Our target is 7-carboxy-7-deazaguanine synthase, or QueE, from Hyperthermus butylicus. The site we are looking at is made mostly of loops, with some helix and a little strand, and it mixes hydrophobic and charged side chains.

Here is the target: MSRSARRKTSALNTVLRVVEVFASIQGEGPFTGTYSVFVRLAGCNLRCPFCDTRYAWSLEAGKPLGVEELVEEIARYEPSLVVITGGEPLLQRHPLNSLVEGLESLGLRVQLETNGILPAPARDEQLWRVYHVVSPKDVPVRVPGAKLHPSWVDYARATGRAWFKFLVANEQHVREVAEYVAKLGIPRSRVYIMPLTPEKLDMKELLELHSRIASLAVKWRLNFSPRLHLLVQLP

And here is the starting design, a helical minibinder of 95 residues: SDEFKKRFEEVVRKMEELIRRYEETGDEKYLEEALRLAEEAVRLARESGDPELISEALSLLSIALWKWYELTGDPEYLEEADRVLEEAWKIEEEH

Modelled complex:
Amino acid sequence: MSRSARRKTSALNTVLRVVEVFASIQGEGPFTGTYSVFVRLAGCNLRCPFCDTRYAWSLEAGKPLGVEELVEEIARYEPSLVVITGGEPLLQRHPLNSLVEGLESLGLRVQLETNGILPAPARDEQLWRVYHVVSPKDVPVRVPGAKLHPSWVDYARATGRAWFKFLVANEQHVREVAEYVAKLGIPRSRVYIMPLTPEKLDMKELLELHSRIASLAVKWRLNFSPRLHLLVQLP
Amino acid sequence: SDEFKKRFEEVVRKMEELIRRYEETGDEKYLEEALRLAEEAVRLARESGDPELISEALSLLSIALWKWYELTGDPEYLEEADRVLEEAWKIEEEH
């Protein structure tokens, strides 16, 4: 059944495809440890072999939810941080800007997680004012097609609201990250290295990997990100 | 080769701008043209033989197909979006 462009535009502005909404602790990056509500959006423009949220890849994985209803659901958790993640949330950019507007009107703090393939926010977008953790997938583990859009570095410089997070397994990976961020002009204060965790680690091995990567972060003067939620066995 | 890549990048830039204009205005003509450019980007990428360009073009095509599904409600566009992403992933896995 066909609808007028005006009516479909209205629906597109107010509906997101959402895989899940849940409360937990932000386990990664600059806001590690914060009581958060996670909103996982459907659809991803990559199929990374190391992705731990493969169930969000499919566009069909999400249920359509109205933005106003979603804002009310999120608010009931009384979060200290709203983490918008996915798949790749920027695939649903326009209704995402509407969600951010609603969350900000309630004074809720928002962080976006993105692979950085799609451009950084423009100054007139609601997304301009939120925090972003950008995880480029072209270094050190190269995923073809995962080219970081150059606007993210400009955005980080202009606003101070973006950080860059990289999965690493060893010192060679850390060296590659260091060379990459130096080439792009990303200051070390905006860079996190995080353990690339294989699926089959016991808790002792997981802690040892964290220790090794944290030691490398100190050696290379980069920020360290744990995967805290894995260490404390939260979602 | 350099001329091929420059043309590819120009097509992608135009496609991204058209999608943004569609999201701002609701005028489906922008999305129709974005879908056409996404298909052209795939043609160009396949002609180049470059696996990285092919994977990138397919991922961009999936974005246009997703938006078209949102506009029309036609599940064939959602199914096609998933198919092109699966192809892109297989290419990435192989290379």

Every structure and binding outcome here is computed rather than measured. Mutations are always in the binder, and each mutant is compared with its parent, the best design so far. At the outset, the model cannot place the binder on the target with confidence.

We begin with E23Y, in helix 1, where the glutamate has no contacts we can trust. Predicted binding is unchanged. The binder still has no settled position, and we keep the parent.

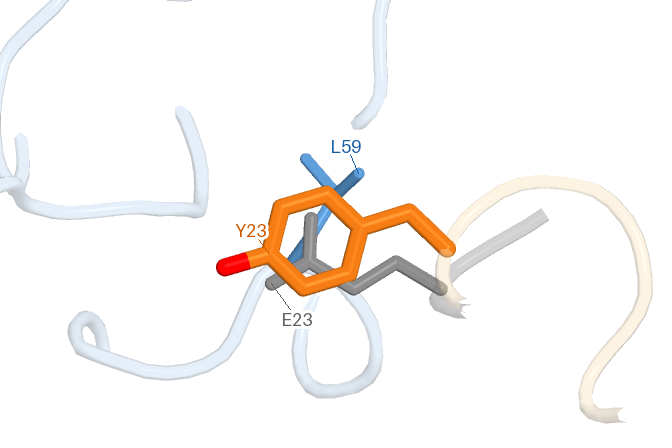
E23Y near target L59, with the old binder laid onto the new pose, the old side chain gray, the new one orange and the target blue. In every panel, a dashed line is a polar contact in that particular model; a bond that most other predictions lack is treated as absent in the text.

Next come E16L in helix 1 and L71K in helix 3, neither with a known partner. By the model, this mutant is no more likely to bind. Adding a leucine in one place and removing one in another leaves the pose uncertain, and both mutations are dropped.

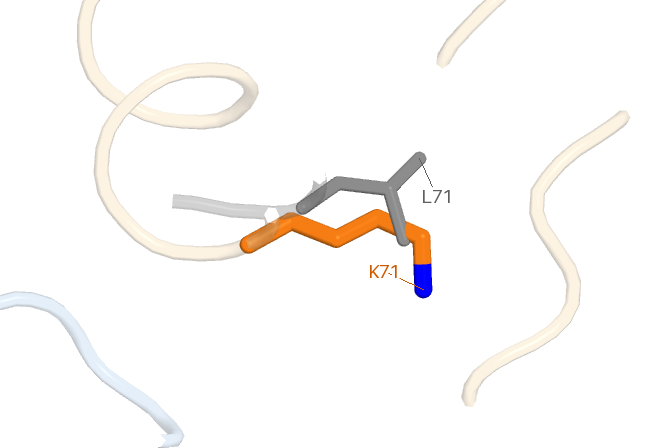
L71K, with the old binder overlaid on the new pose and no target residue close enough to draw.

Now take S59A, W66L and K67L, all in helix 3, again with no reliable contacts beforehand. Predicted binding stays just as poor. These aliphatic side chains bring no defined interface, so the parent stands.

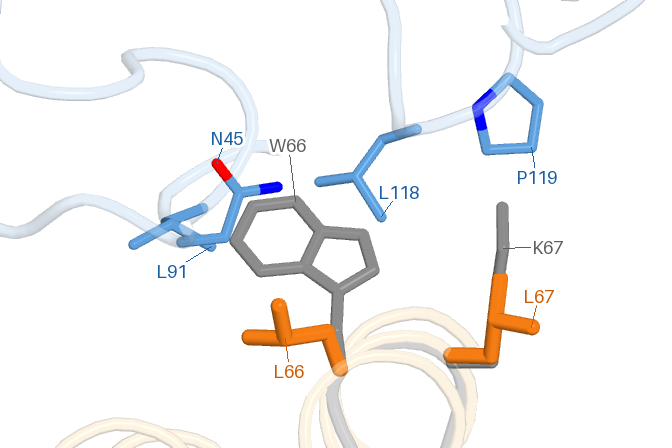
W66L and K67L with target N45, L91, L118 and P119, the old binder overlaid on the new pose.

S59N, W66L and E70L put an amide and two leucines on that same unplaced helix. The prediction is no better, and with no dependable pose to interpret, we set the mutant aside.

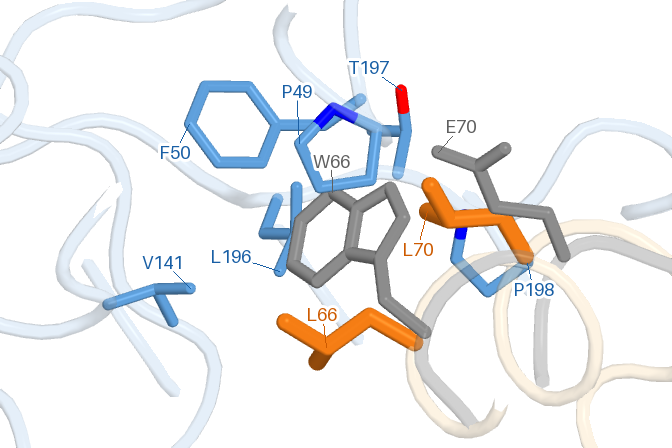
E70L and W66L with target residues including P49, F50 and L196, the old binder overlaid on the new pose.

What about W66L with L78F, in helix 4? Neither old residue has an established contact. Predicted binding is again unchanged, the placement remains doubtful, and the starting design stays.

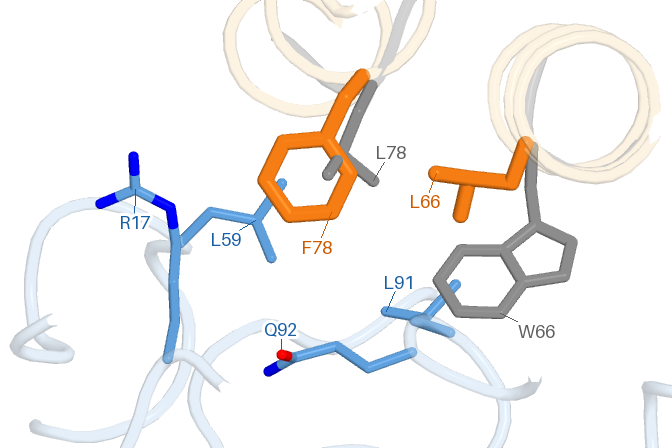
W66L and L78F with target R17, L59, L91 and Q92, the old binder overlaid on the new pose.

Another mutant combines S59N and W66L with E92W, near the end of helix 4, still with no known partners for the old residues. Predicted binding is as poor as before, and the pose is unresolved. This mutant nevertheless becomes the parent, so its three mutations carry forward without clear evidence of benefit.

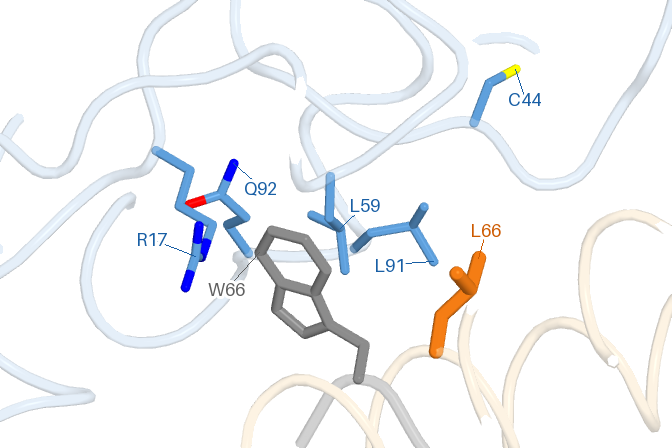
W66L with target R17, C44, L59, L91 and Q92.

From that parent, whose contacts are equally uncertain, we have N59D, K67L and the reversion W92E. The model finds binding no more likely. This more acidic binder has no reliable pose either, and we leave it behind.

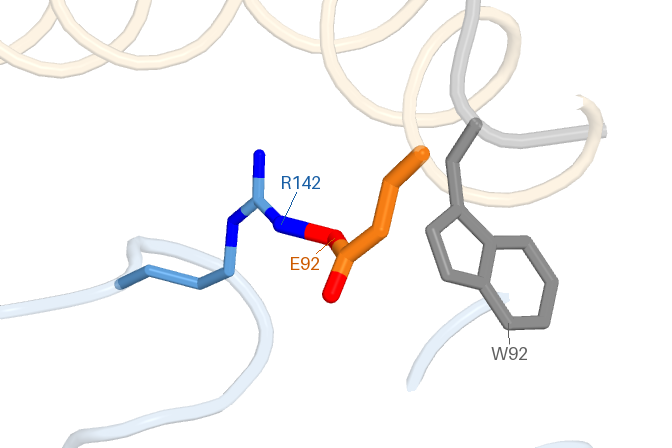
W92E near target R142, with the old binder overlaid on the new pose.

Now consider E16L, K67L, E70L and L71K together. Three charged residues become leucine and a leucine becomes lysine, none with a dependable contact in the parent. Predicted binding is greatly improved, and this is our new parent.

We now have an interface to read. Binder L70 rests against target L59. Binder L67 only grazes target L91, binder L16 just brushes target H149, and binder K71 has no lasting partner. Plausibly, removing charges from helix 3 lets it lie against the target's leucines without the cost of stripping water from charged groups. But each of these mutations has appeared before without helping, so the gain seems to depend on the combination, perhaps including the inherited mutations.

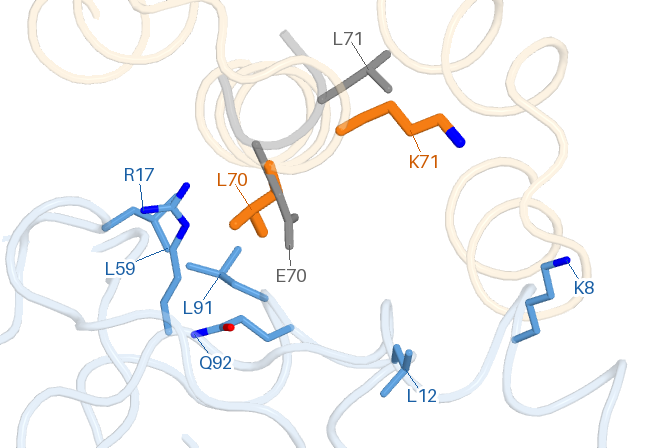
E70L and L71K with target K8, L12, R17, L59, L91 and Q92.

The next mutant carries E24R, E28K and S62N. In the parent, E24 on helix 1 sits near another negative charge, target D124. Binder E28, on helix 2, has no stable contact, and S62, on helix 3, lightly touches target N45. Together, the mutations are predicted to strengthen binding, and all three are kept.

Binder R24 forms a salt bridge with target D124, while K28 stays free of the target and N62 remains marginal. Elsewhere, binder E23 gains a backbone hydrogen bond to target H94, binder E56 a salt bridge with target K147, and binder Y69 a hydrogen bond to target E60. Binder W89 loses contact with target R47. Turning repulsion into attraction at position 24 is the likeliest explanation, though that mutation is not tested alone.

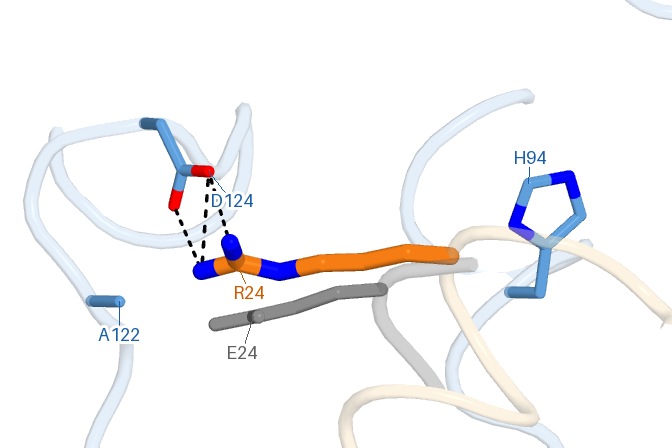
E24R with target H94, A122 and D124.

L66V shortens a helix 3 side chain that lies against target L59 and L91. Predicted binding is essentially unchanged, and the parent keeps leucine. Valine still reaches target L91, but not L59. Binder Y69 loses its hydrogen bond to target E60, while binder N62 and W89 settle against target N45 and R47, respectively. These gains and losses may roughly cancel.

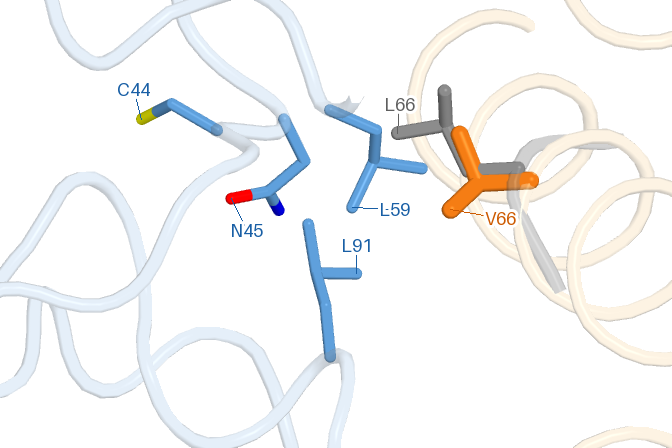
L66V with target C44, N45, L59 and L91.

Let's turn to E23Y, K28E and W68M. Binder E23 lies along target R93, forms a salt bridge with it, and makes that backbone hydrogen bond to target H94. Binder K28 and W68, the latter in helix 3, have no persistent target contact. By the model, this mutant is less likely to bind, and it is discarded.

The tyrosine still leans on target R93 and hydrogen bonds to the backbone of target L90, but the salt bridge and the H94 bond are gone. Binder positions 28 and 68 remain out of contact. Binder R20 and W89 pick up target P119 and R47, while binder E56 and L70 let go of target K147 and R17. The lost charge pairs may explain the decline, although an indirect effect of W68M is possible.

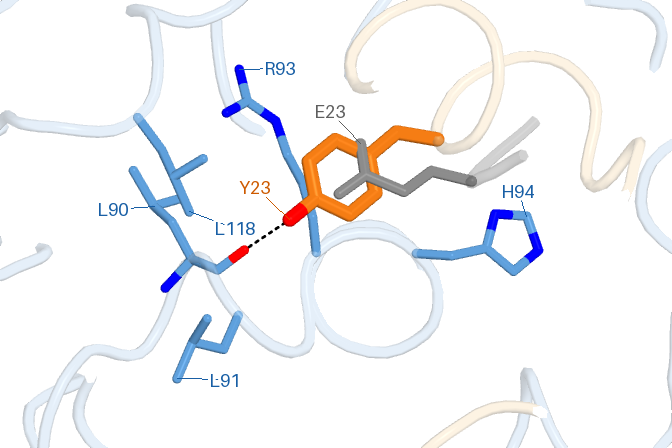
E23Y with target L90, L91, R93, H94 and L118.

E23M, R24E and K28E change the residues paired with target R93 and D124, along with the unengaged lysine. Predicted binding is reduced, so the parent stays. Binder M23 nestles against target R93 and L118 and keeps the backbone bond to H94, but it cannot form a salt bridge. Binder E24 again faces the like charge of target D124. Elsewhere, binder Y22 meets target L12, and target N45 gains a backbone hydrogen bond from binder N62 while losing binder L85. Poorer charge matching is the likely cause, though we cannot divide it between positions 23 and 24.

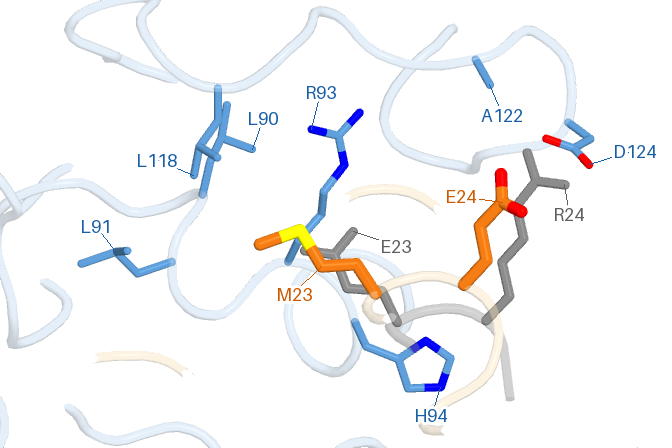
E23M and R24E with target residues including R93, H94, L118 and D124.

I19F, in helix 1, comes with K28E, and neither old residue holds a contact with the target. Predicted binding is about the same, and neither mutation is adopted. The phenylalanine only skims target L118, and binder E28 has no partner. Binder E23 comes near the like charge of target E125, and binder W89 meets target R47. Both mutated positions seem peripheral.

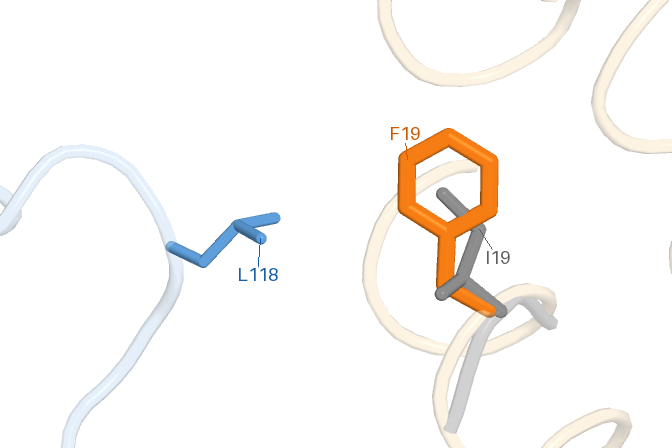
I19F beside target L118.

Now pair I19F with E23M, replacing the unengaged isoleucine and the glutamate that bridges to target R93. This pair is predicted to weaken binding, and it is not kept. Binder F19 again skims target L118, while M23 contacts target R93 and L118 and retains the backbone bond to H94. Binder L16, R20 and Y69 gain contacts with target H149, P119 and R17, respectively, but binder Y69 loses its bond to target E60, and binder L70 leaves target R17. Since I19F is tolerated alongside K28E, suspicion falls on E23M. Extra hydrophobic contact apparently does not make up for the salt bridge.

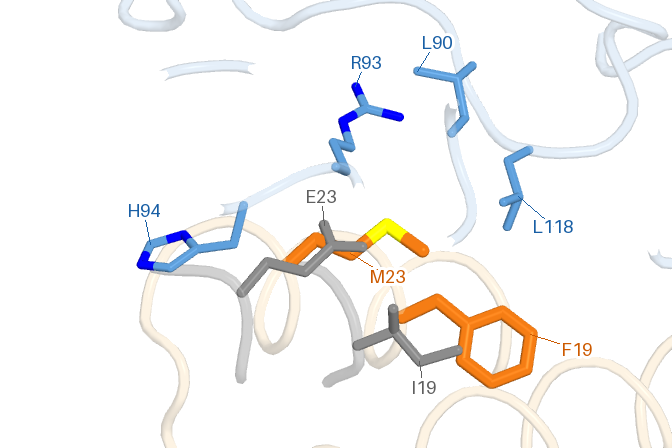
E23M and I19F with target L90, R93, H94 and L118.

The best design overall therefore carries E16L, E24R, E28K, S59N, S62N, W66L, K67L, E70L, L71K and E92W. Its predicted binding is greatly improved over the start, and its interface is confidently modelled.

Here is its sequence: SDEFKKRFEEVVRKMLELIRRYERTGDKKYLEEALRLAEEAVRLARESGDPELISEALNLLNIALLLWYLKTGDPEYLEEADRVLEEAWKIWEEH

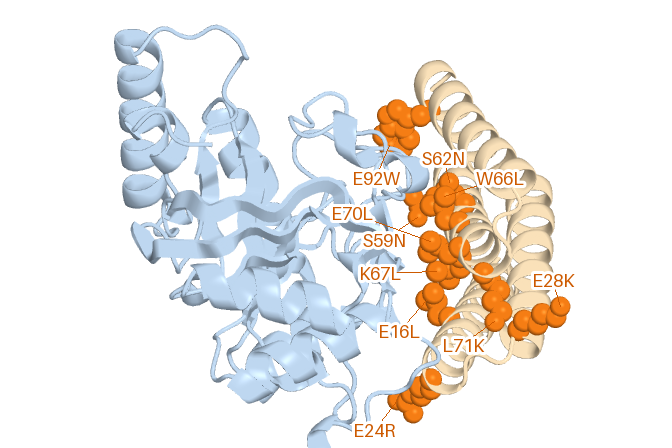
The whole final complex, with the target pale blue, the binder pale orange and side chains that differ from the start as orange spheres.

So what does this target want? The predictions favor a hydrophobic face on helix 3, with binder I63, L66 and L70 covering the patch formed by target L59, L91 and L118. Valine is tolerated at binder position 66. Beside that face, binder N59 and Y69 hydrogen bond to target N45 and E60. Helix 4 adds bulky side chains, with L85 against target N45 and R47, W89 against target P49 and P144, and W92 against target R142 and P144, though their separate contributions are untested.

Around that center, the predictions favor complementary charges, especially glutamate at binder position 23 for target R93 and arginine at 24 for target D124. The model also pairs binder R20 with target D124 and E125, and binder E52, E56 and D82 with target R142, K147 and R47, respectively. The things to avoid, by these predictions, are an acid facing target D124, an uncharged replacement such as methionine or tyrosine for binder E23, and probably charges at binder positions 67 and 70, next to the target's leucines.